# Mutating an antibody Fv against a putative acyltransferase

The target is a putative acyltransferase from Cyanobacteriota: MPDVIIRIAQIPTEFPAIAAIRKTVFQEEQAVDPLLEFDGKDETSDHLIAYLNHQAVGTARIRYLDQQTAKIERLAVLSVARGQGIGRKMMEKALEVVASYNISEVIIHAQVYIKPLYQTLEFIEVGDIFIEAGIPHIEMRKKLK

The starting Fv, with each chain numbered sequentially: VH: QVQLQESGPGLVKPSETLSLTCTVSGFSLWGFLWHWVRQAPGKGLEWLGVIWLEDSTKYNTPFTSRLTISVDTSKNQFSLKLSSVTAADTAVYYCARSEDTALSHWGQGTLVTVSS VL: EIVLTQSPDFQSVTPKEKVTITCRASQSIGTLLHWYQQKPDQSPKLLIKHASTLESGIPSRFSGSGSGTDFTLTINSLEAEDAATYYCQQGLNLPVTFGQGTKLEIK

Backbone model:
Amino acid sequence: MPDVIIRIAQIPTEFPAIAAIRKTVFQEEQAVDPLLEFDGKDETSDHLIAYLNHQAVGTARIRYLDQQTAKIERLAVLSVARGQGIGRKMMEKALEVVASYNISEVIIHAQVYIKPLYQTLEFIEVGDIFIEAGIPHIEMRKKLK
Amino acid sequence: QVQLQESGPGLVKPSETLSLTCTVSGFSLWGFLWHWVRQAPGKGLEWLGVIWLEDSTKYNTPFTSRLTISVDTSKNQFSLKLSSVTAADTAVYYCARSEDTALSHWGQGTLVTVSS
Amino acid sequence: EIVLTQSPDFQSVTPKEKVTITCRASQSIGTLLHWYQQKPDQSPKLLIKHASTLESGIPSRFSGSGSGTDFTLTINSLEAEDAATYYCQQGLNLPVTFGQGTKLEIK
């Protein structure tokens, strides 16, 4: 049985593993420029890390915009670990984490091709499609209790 | 508060290696892009290169054969070496950190003169 | 490589005038354009990021606008301390590039 662990990462200790995943997925696979990908907000954010059989394979970043609003971004899963629901599990963990901080609304800028994942988590589209880092995106929001 | 300070020799002989260090205080190096920019007297800003993740680099095309940027995480420093210098390399050298794609934090700059 | 062309290269201006500086990119950069002020013997100072967002501590007489390829920095009611060289910078991709600069002098 695959062993999947998803938790808040230890920063700075686990940041090299997080950064390596983001480099592979965003910079190498999606050709996102490093200037855009490392925006200077990592140090003040929470980070999730996902392990599959003791190997770091996924990450997401949680940024707190104010006391009631959080943004979940930089969701990435290595190609070797895709198709096992790890992306969904990371989003579920992120929602659990932000709810524990009295966050009432969550924002994402979803790449359009993965929009269905977020719809199953009850995110709702807001506004029009826009281009970010050369990739089509749509803003989506979810209200928490 | 982040502060950047350039240090190194102000005079370098032609054909030698220009070597500068940027000391970062107030924040760690991780998770950011660290840039070198120079400005020849009376001229505009010229971007030289950047380092991230301790060993990932991008250099401006004219400098790819002569430029090395490196990091020393134990000293919270990043450095520039420019080999085979000529008088055309005389400039004020700045280190900088980017944030939201802008170079938001700059050192004070240090003049390096290449002269016999 | 994204080339940025500023206009004008130089402008002599009277205090309290409205000053406009333009920056044109060789390709669309969205709103990823930043403006810097550099006074003599000082390092560049970030004024505006993302075309129109004023940095903390920058006077409200500075503003920016534009998207795509055409961008404008405006100084509304110039003050003597605004005499400086102004640079635009694109933030879309590496290599980082700057405009050639616009020098403002006070008459």

Every structure and outcome here is computed, and none has been measured in an experiment.

1. Suppose heavy W52N + E99K are present. Does the Fv become a poorer binder? Prediction: yes, far poorer. Heavy W52 rests against target P34 and F38, while heavy E99 only grazes target D39. The variant cannot be placed reliably, so its contacts are unknown. Losing the aromatic surface may hurt, but so may the charge reversal.

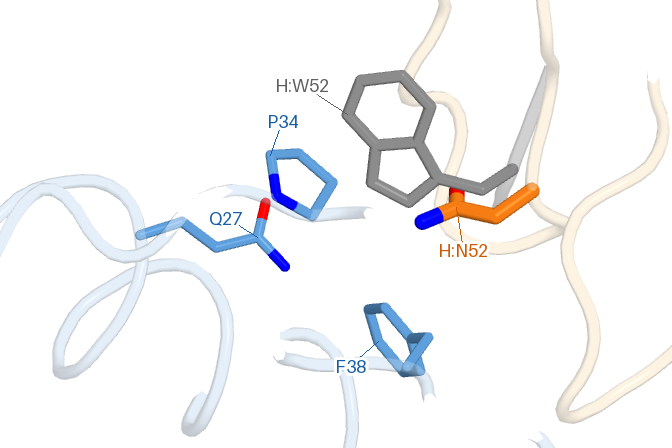
Heavy W52N laid onto the earlier pose by target Q27, P34 and F38, with the old side chain gray, the new one orange and target residues blue. Dashes in these pictures mark polar contacts in a single prediction; the text follows the consensus of the predictions, so the two can differ.

2. In which direction does light N93K push binding? Prediction: upward, and this becomes the baseline. Both side chains sit against target D33, and light V96 loses its contact with target L35. A positive charge in CDR-L3 plausibly suits the aspartate, although no salt bridge appears.

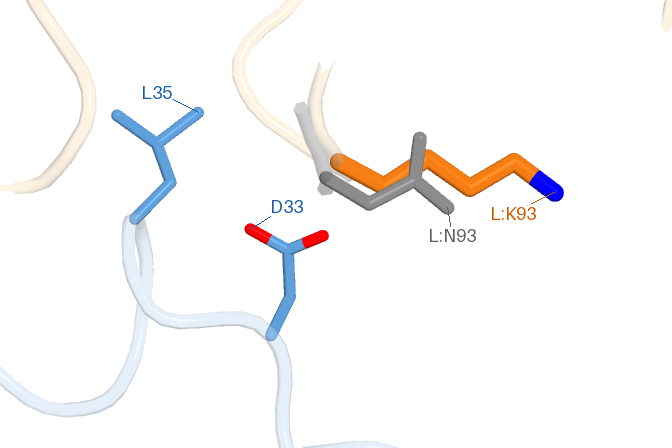
Light N93K beside target D33 and L35.

3. After heavy L53E + S56W, does the Fv attach better? Prediction: no, far less well. In CDR-H2, L53 lies against target A19, K23 and F38, and S56 hydrogen-bonds to that lysine. The variant docks differently: heavy E53 has no stable partner, and heavy W56 meets target I114, P116 and L117. The original patch probably cannot accommodate the charge, the bulk or both.

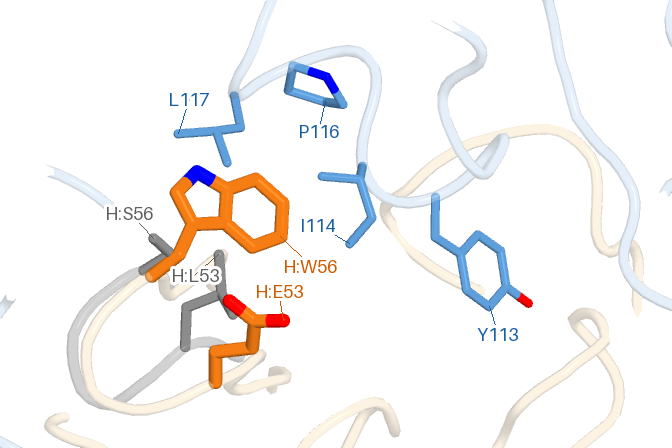
Heavy L53E + S56W with target Y113, I114, P116 and L117, the old binder laid onto the new pose.

4. Would heavy F32K + T101S make a poorer binder? Prediction: no, a better one, and both carry forward. Heavy K32 only brushes target G40 and E43, where the phenylalanine makes firm contact. Heavy S101 lets go of target L36 but gains a backbone hydrogen bond to target L35, while heavy D100 shifts its backbone bond from target D39 to F38. This reseating of CDR-H3 may explain the gain, though neither mutation is tested alone.

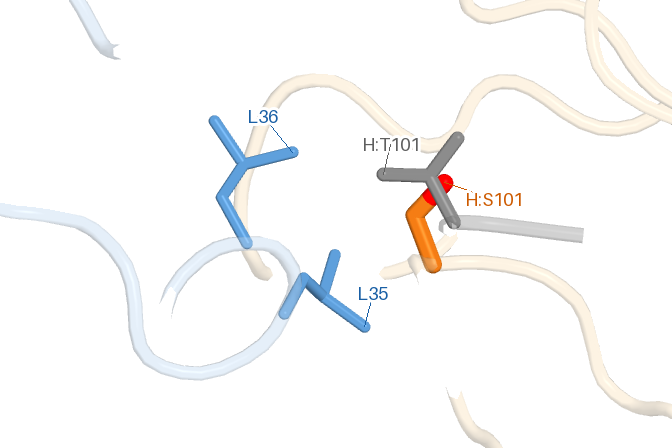
Heavy T101S beside target L35 and L36.

5. Which way does light K93N move binding? Prediction: downward. Lysine sits against target D33, whereas the restored asparagine only skims target D33 and L35. This agrees with design 2 and supports a positive charge here.

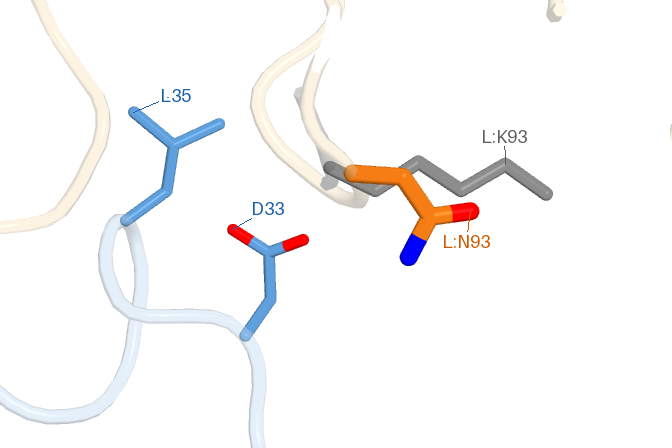
Light K93N beside target D33 and L35.

6. Does the Fv hold the target better with heavy F27L + S101A? Prediction: no, less well. Heavy 27 goes from no lasting contact to a faint one with target E43. Heavy A101 still touches target L35 but loses the backbone bond to it, and the bond from heavy D100 to target F38 also goes. Those lost bonds are the likelier cause.

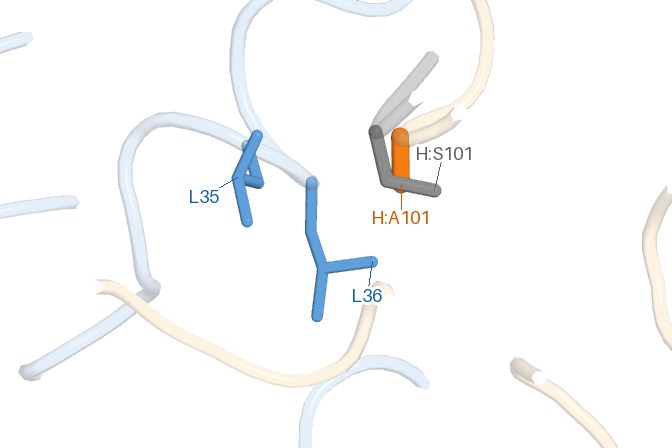
Heavy S101A beside target L35 and L36.

7. Suppose heavy F27Y is present. Is binding poorer? Prediction: no, about as good as before, so the baseline stays. Unlike phenylalanine, this CDR-H1 tyrosine settles against target E43 and hydrogen-bonds to it. The contacts do not explain why that brings no gain.

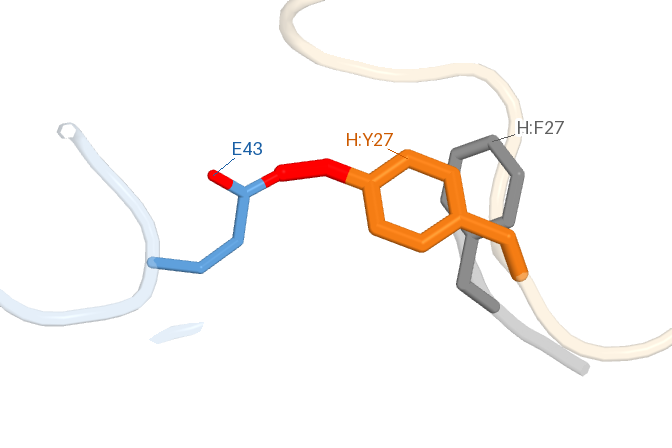
Heavy F27Y beside target E43.

8. In which direction does heavy D100N + light L94R push binding? Prediction: sharply downward. Heavy N100 keeps the aspartate's contacts with target F38 and D39. Light R94 stays against target P34 and L35 but trades a backbone hydrogen bond to target D33 for a salt bridge, and light K93 loses its hold there. The neighboring positive charges may compete for one aspartate, though removing the heavy-chain charge could also matter.

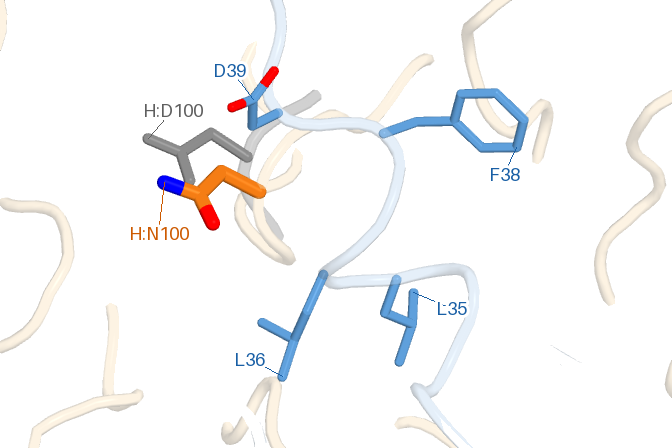
Heavy D100N with target L35, L36, F38 and D39.

9. After heavy W30Y + light K93Y, does the Fv attach better? Prediction: no, much less well. Heavy W30 touches target P16, and its replacement adds target P12 and F15. Light Y93 gives up lysine's charge and only grazes target D33 and L35. Design 5 suggests that losing lysine contributes, but the smaller ring at heavy 30 may share the blame.

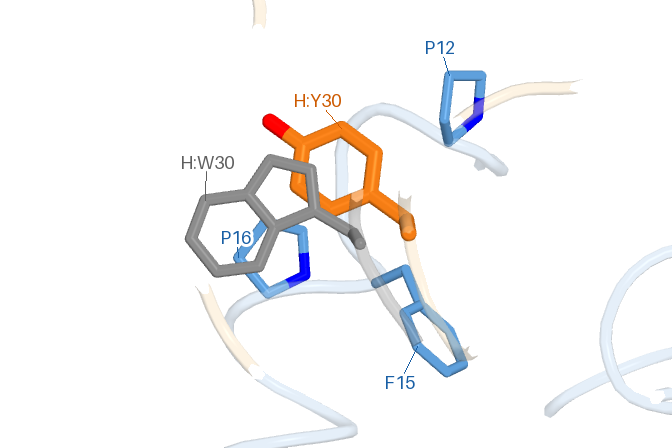
Heavy W30Y with target P12, F15 and P16.

10. Would heavy S101T + light G91A weaken the binder? Prediction: yes, greatly. Light 91 remains at the fringe of target L35 and L36. Heavy T101 presses against both leucines, but the CDR-H3 backbone bonds to target L35 and F38 disappear. Extra nonpolar contact seems a poor exchange for them.

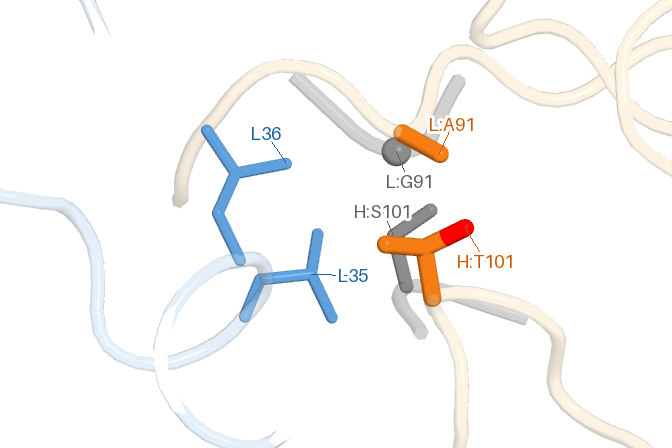
Heavy S101T + light G91A beside target L35 and L36.

11. Where does heavy S101T + light K93N send binding? Prediction: far downward. Light N93 still meets target D33, without the charge. Threonine again reaches target L36 and loses the bond to target L35, while heavy D100 switches its backbone bond from target F38 back to D39. Light K93N alone costs less in design 5, which points to a penalty from threonine itself.

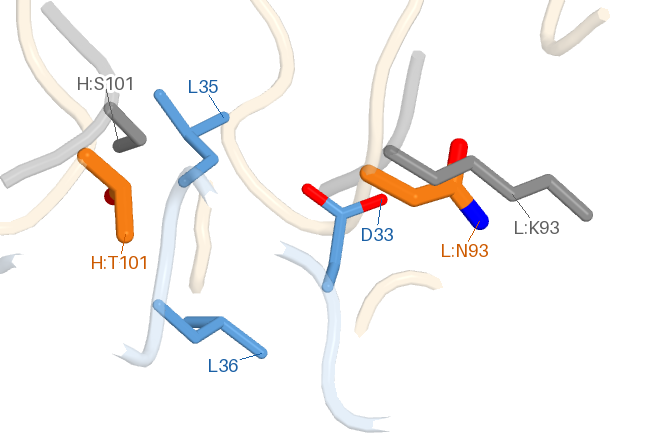
Heavy S101T + light K93N with target D33, L35 and L36.

12. Does heavy K32Y + S101G help the Fv attach? Prediction: yes, it attaches better, and this becomes the baseline. Where lysine makes only glancing contact, heavy Y32 lies against target G40 and hydrogen-bonds to target E43. Heavy G101 keeps the backbone bond to target L35 without any side chain. Tyrosine's ring and hydroxyl, glycine's flexibility or both could account for the gain.

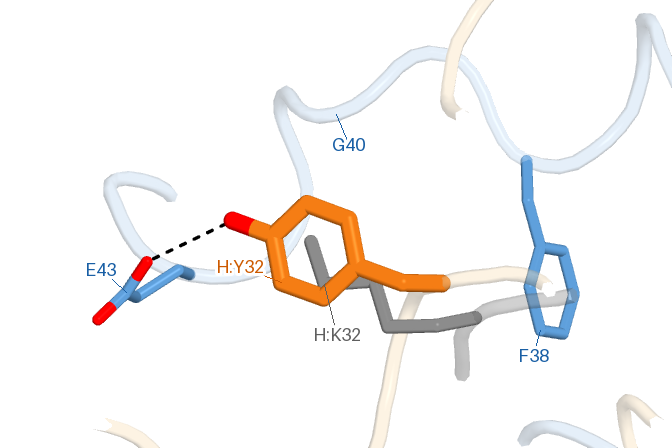
Heavy K32Y with target F38, G40 and E43.

13. Suppose the Fv carries heavy D55N. Is it a poorer binder? Prediction: no, about the same, and the mutation is not kept. Either residue at this CDR-H2 position scarcely reaches target K23, so the negative charge appears to contribute little.

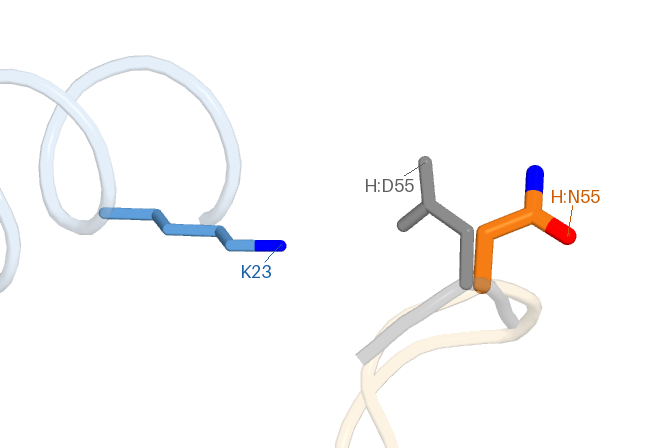
Heavy D55N beside target K23.

14. Which way does heavy D55R + light L94N push binding? Prediction: downward. Heavy R55 loses the faint contact with target K23, perhaps through charge repulsion. Light N94 adds a hydrogen bond to target D33 but no longer covers target P34, which leucine's nonpolar surface probably suits better. Either mutation could be responsible.

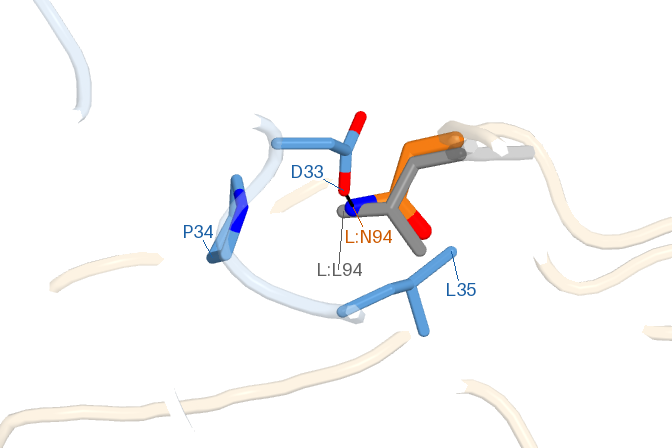
Light L94N with target D33, P34 and L35.

15. With heavy G31Y + light L32W, does the Fv attach better? Prediction: no, about as before, so neither is kept. Heavy 31 goes from skimming target F15, F38 and D42 to resting against target F15, D42 and E43. Light W32, in CDR-L1, meets target L36 just as leucine does. The added bulk brings no net benefit, for reasons the contacts do not reveal.

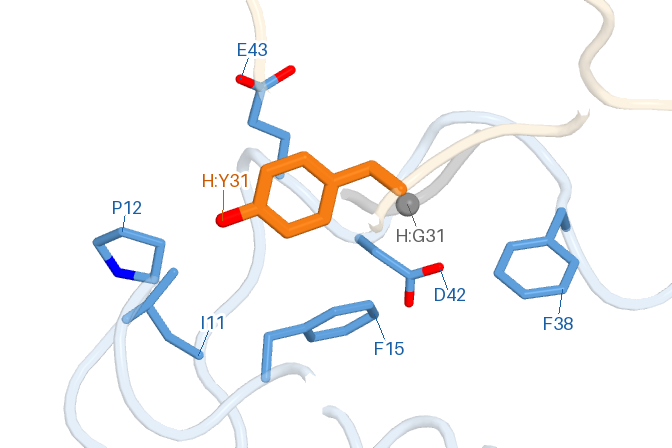
Heavy G31Y with target I11, P12, F15, F38, D42 and E43.

16. Would heavy L53N + G101T make a poorer binder? Prediction: yes, a poorer one. Heavy L53 sits against target A19 and K23, while asparagine only brushes target A19 and F38. Heavy T101 contacts target L35 and L36, and the backbone bonds to target L35 and F38 vanish again. Both losses plausibly count, despite a new salt bridge from heavy D100 to target K41.

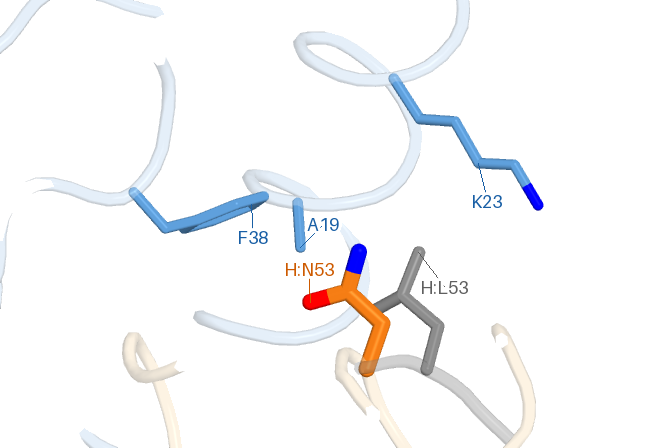
Heavy L53N with target A19, K23 and F38.

The best overall is design 12, which differs from the start by heavy F32Y + T101G and light N93K. It is predicted to bind far better than the starting Fv, with a confidently modelled interface.

Its sequence: VH: QVQLQESGPGLVKPSETLSLTCTVSGFSLWGYLWHWVRQAPGKGLEWLGVIWLEDSTKYNTPFTSRLTISVDTSKNQFSLKLSSVTAADTAVYYCARSEDGALSHWGQGTLVTVSS VL: EIVLTQSPDFQSVTPKEKVTITCRASQSIGTLLHWYQQKPDQSPKLLIKHASTLESGIPSRFSGSGSGTDFTLTINSLEAEDAATYYCQQGLKLPVTFGQGTKLEIK

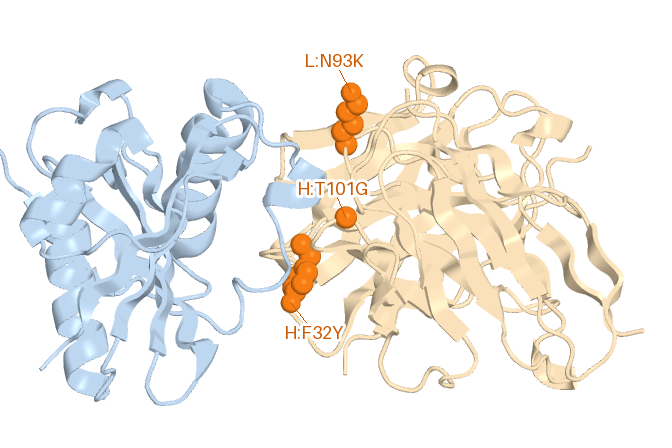
The whole final complex, with the target pale blue, the binder pale orange and side chains that differ from the start as orange spheres.

The predictions favor a binder that follows the target's stretch from D33 to E43 closely, with backbone hydrogen bonds from heavy 101 to target L35 and from heavy D100 to target F38. Glycine or serine at heavy 101 allows those bonds, while designs with alanine or threonine lack them, so loop geometry probably matters more than size alone. Lysine is favored at light 93, beside target D33, and the best design pairs heavy G101 with a tyrosine at heavy 32 that reaches target G40 and E43.

Nonpolar side chains supply much of the remaining modelled interface. Heavy L33, heavy W52 and light L94 together cover target P34, L35 and F38. Heavy W30 lies by target I11, P12 and F15, and heavy L53 meets target A19 and K23, with the small heavy S56 hydrogen-bonding to that lysine.

The predictions argue against polar or charged replacements at heavy 52, heavy 53 and light 94, although all of that evidence comes from paired mutations. They also give little reason to add contacts for their own sake: tyrosines at heavy 27 and 31 touch more of the target in designs whose predicted binding stays put.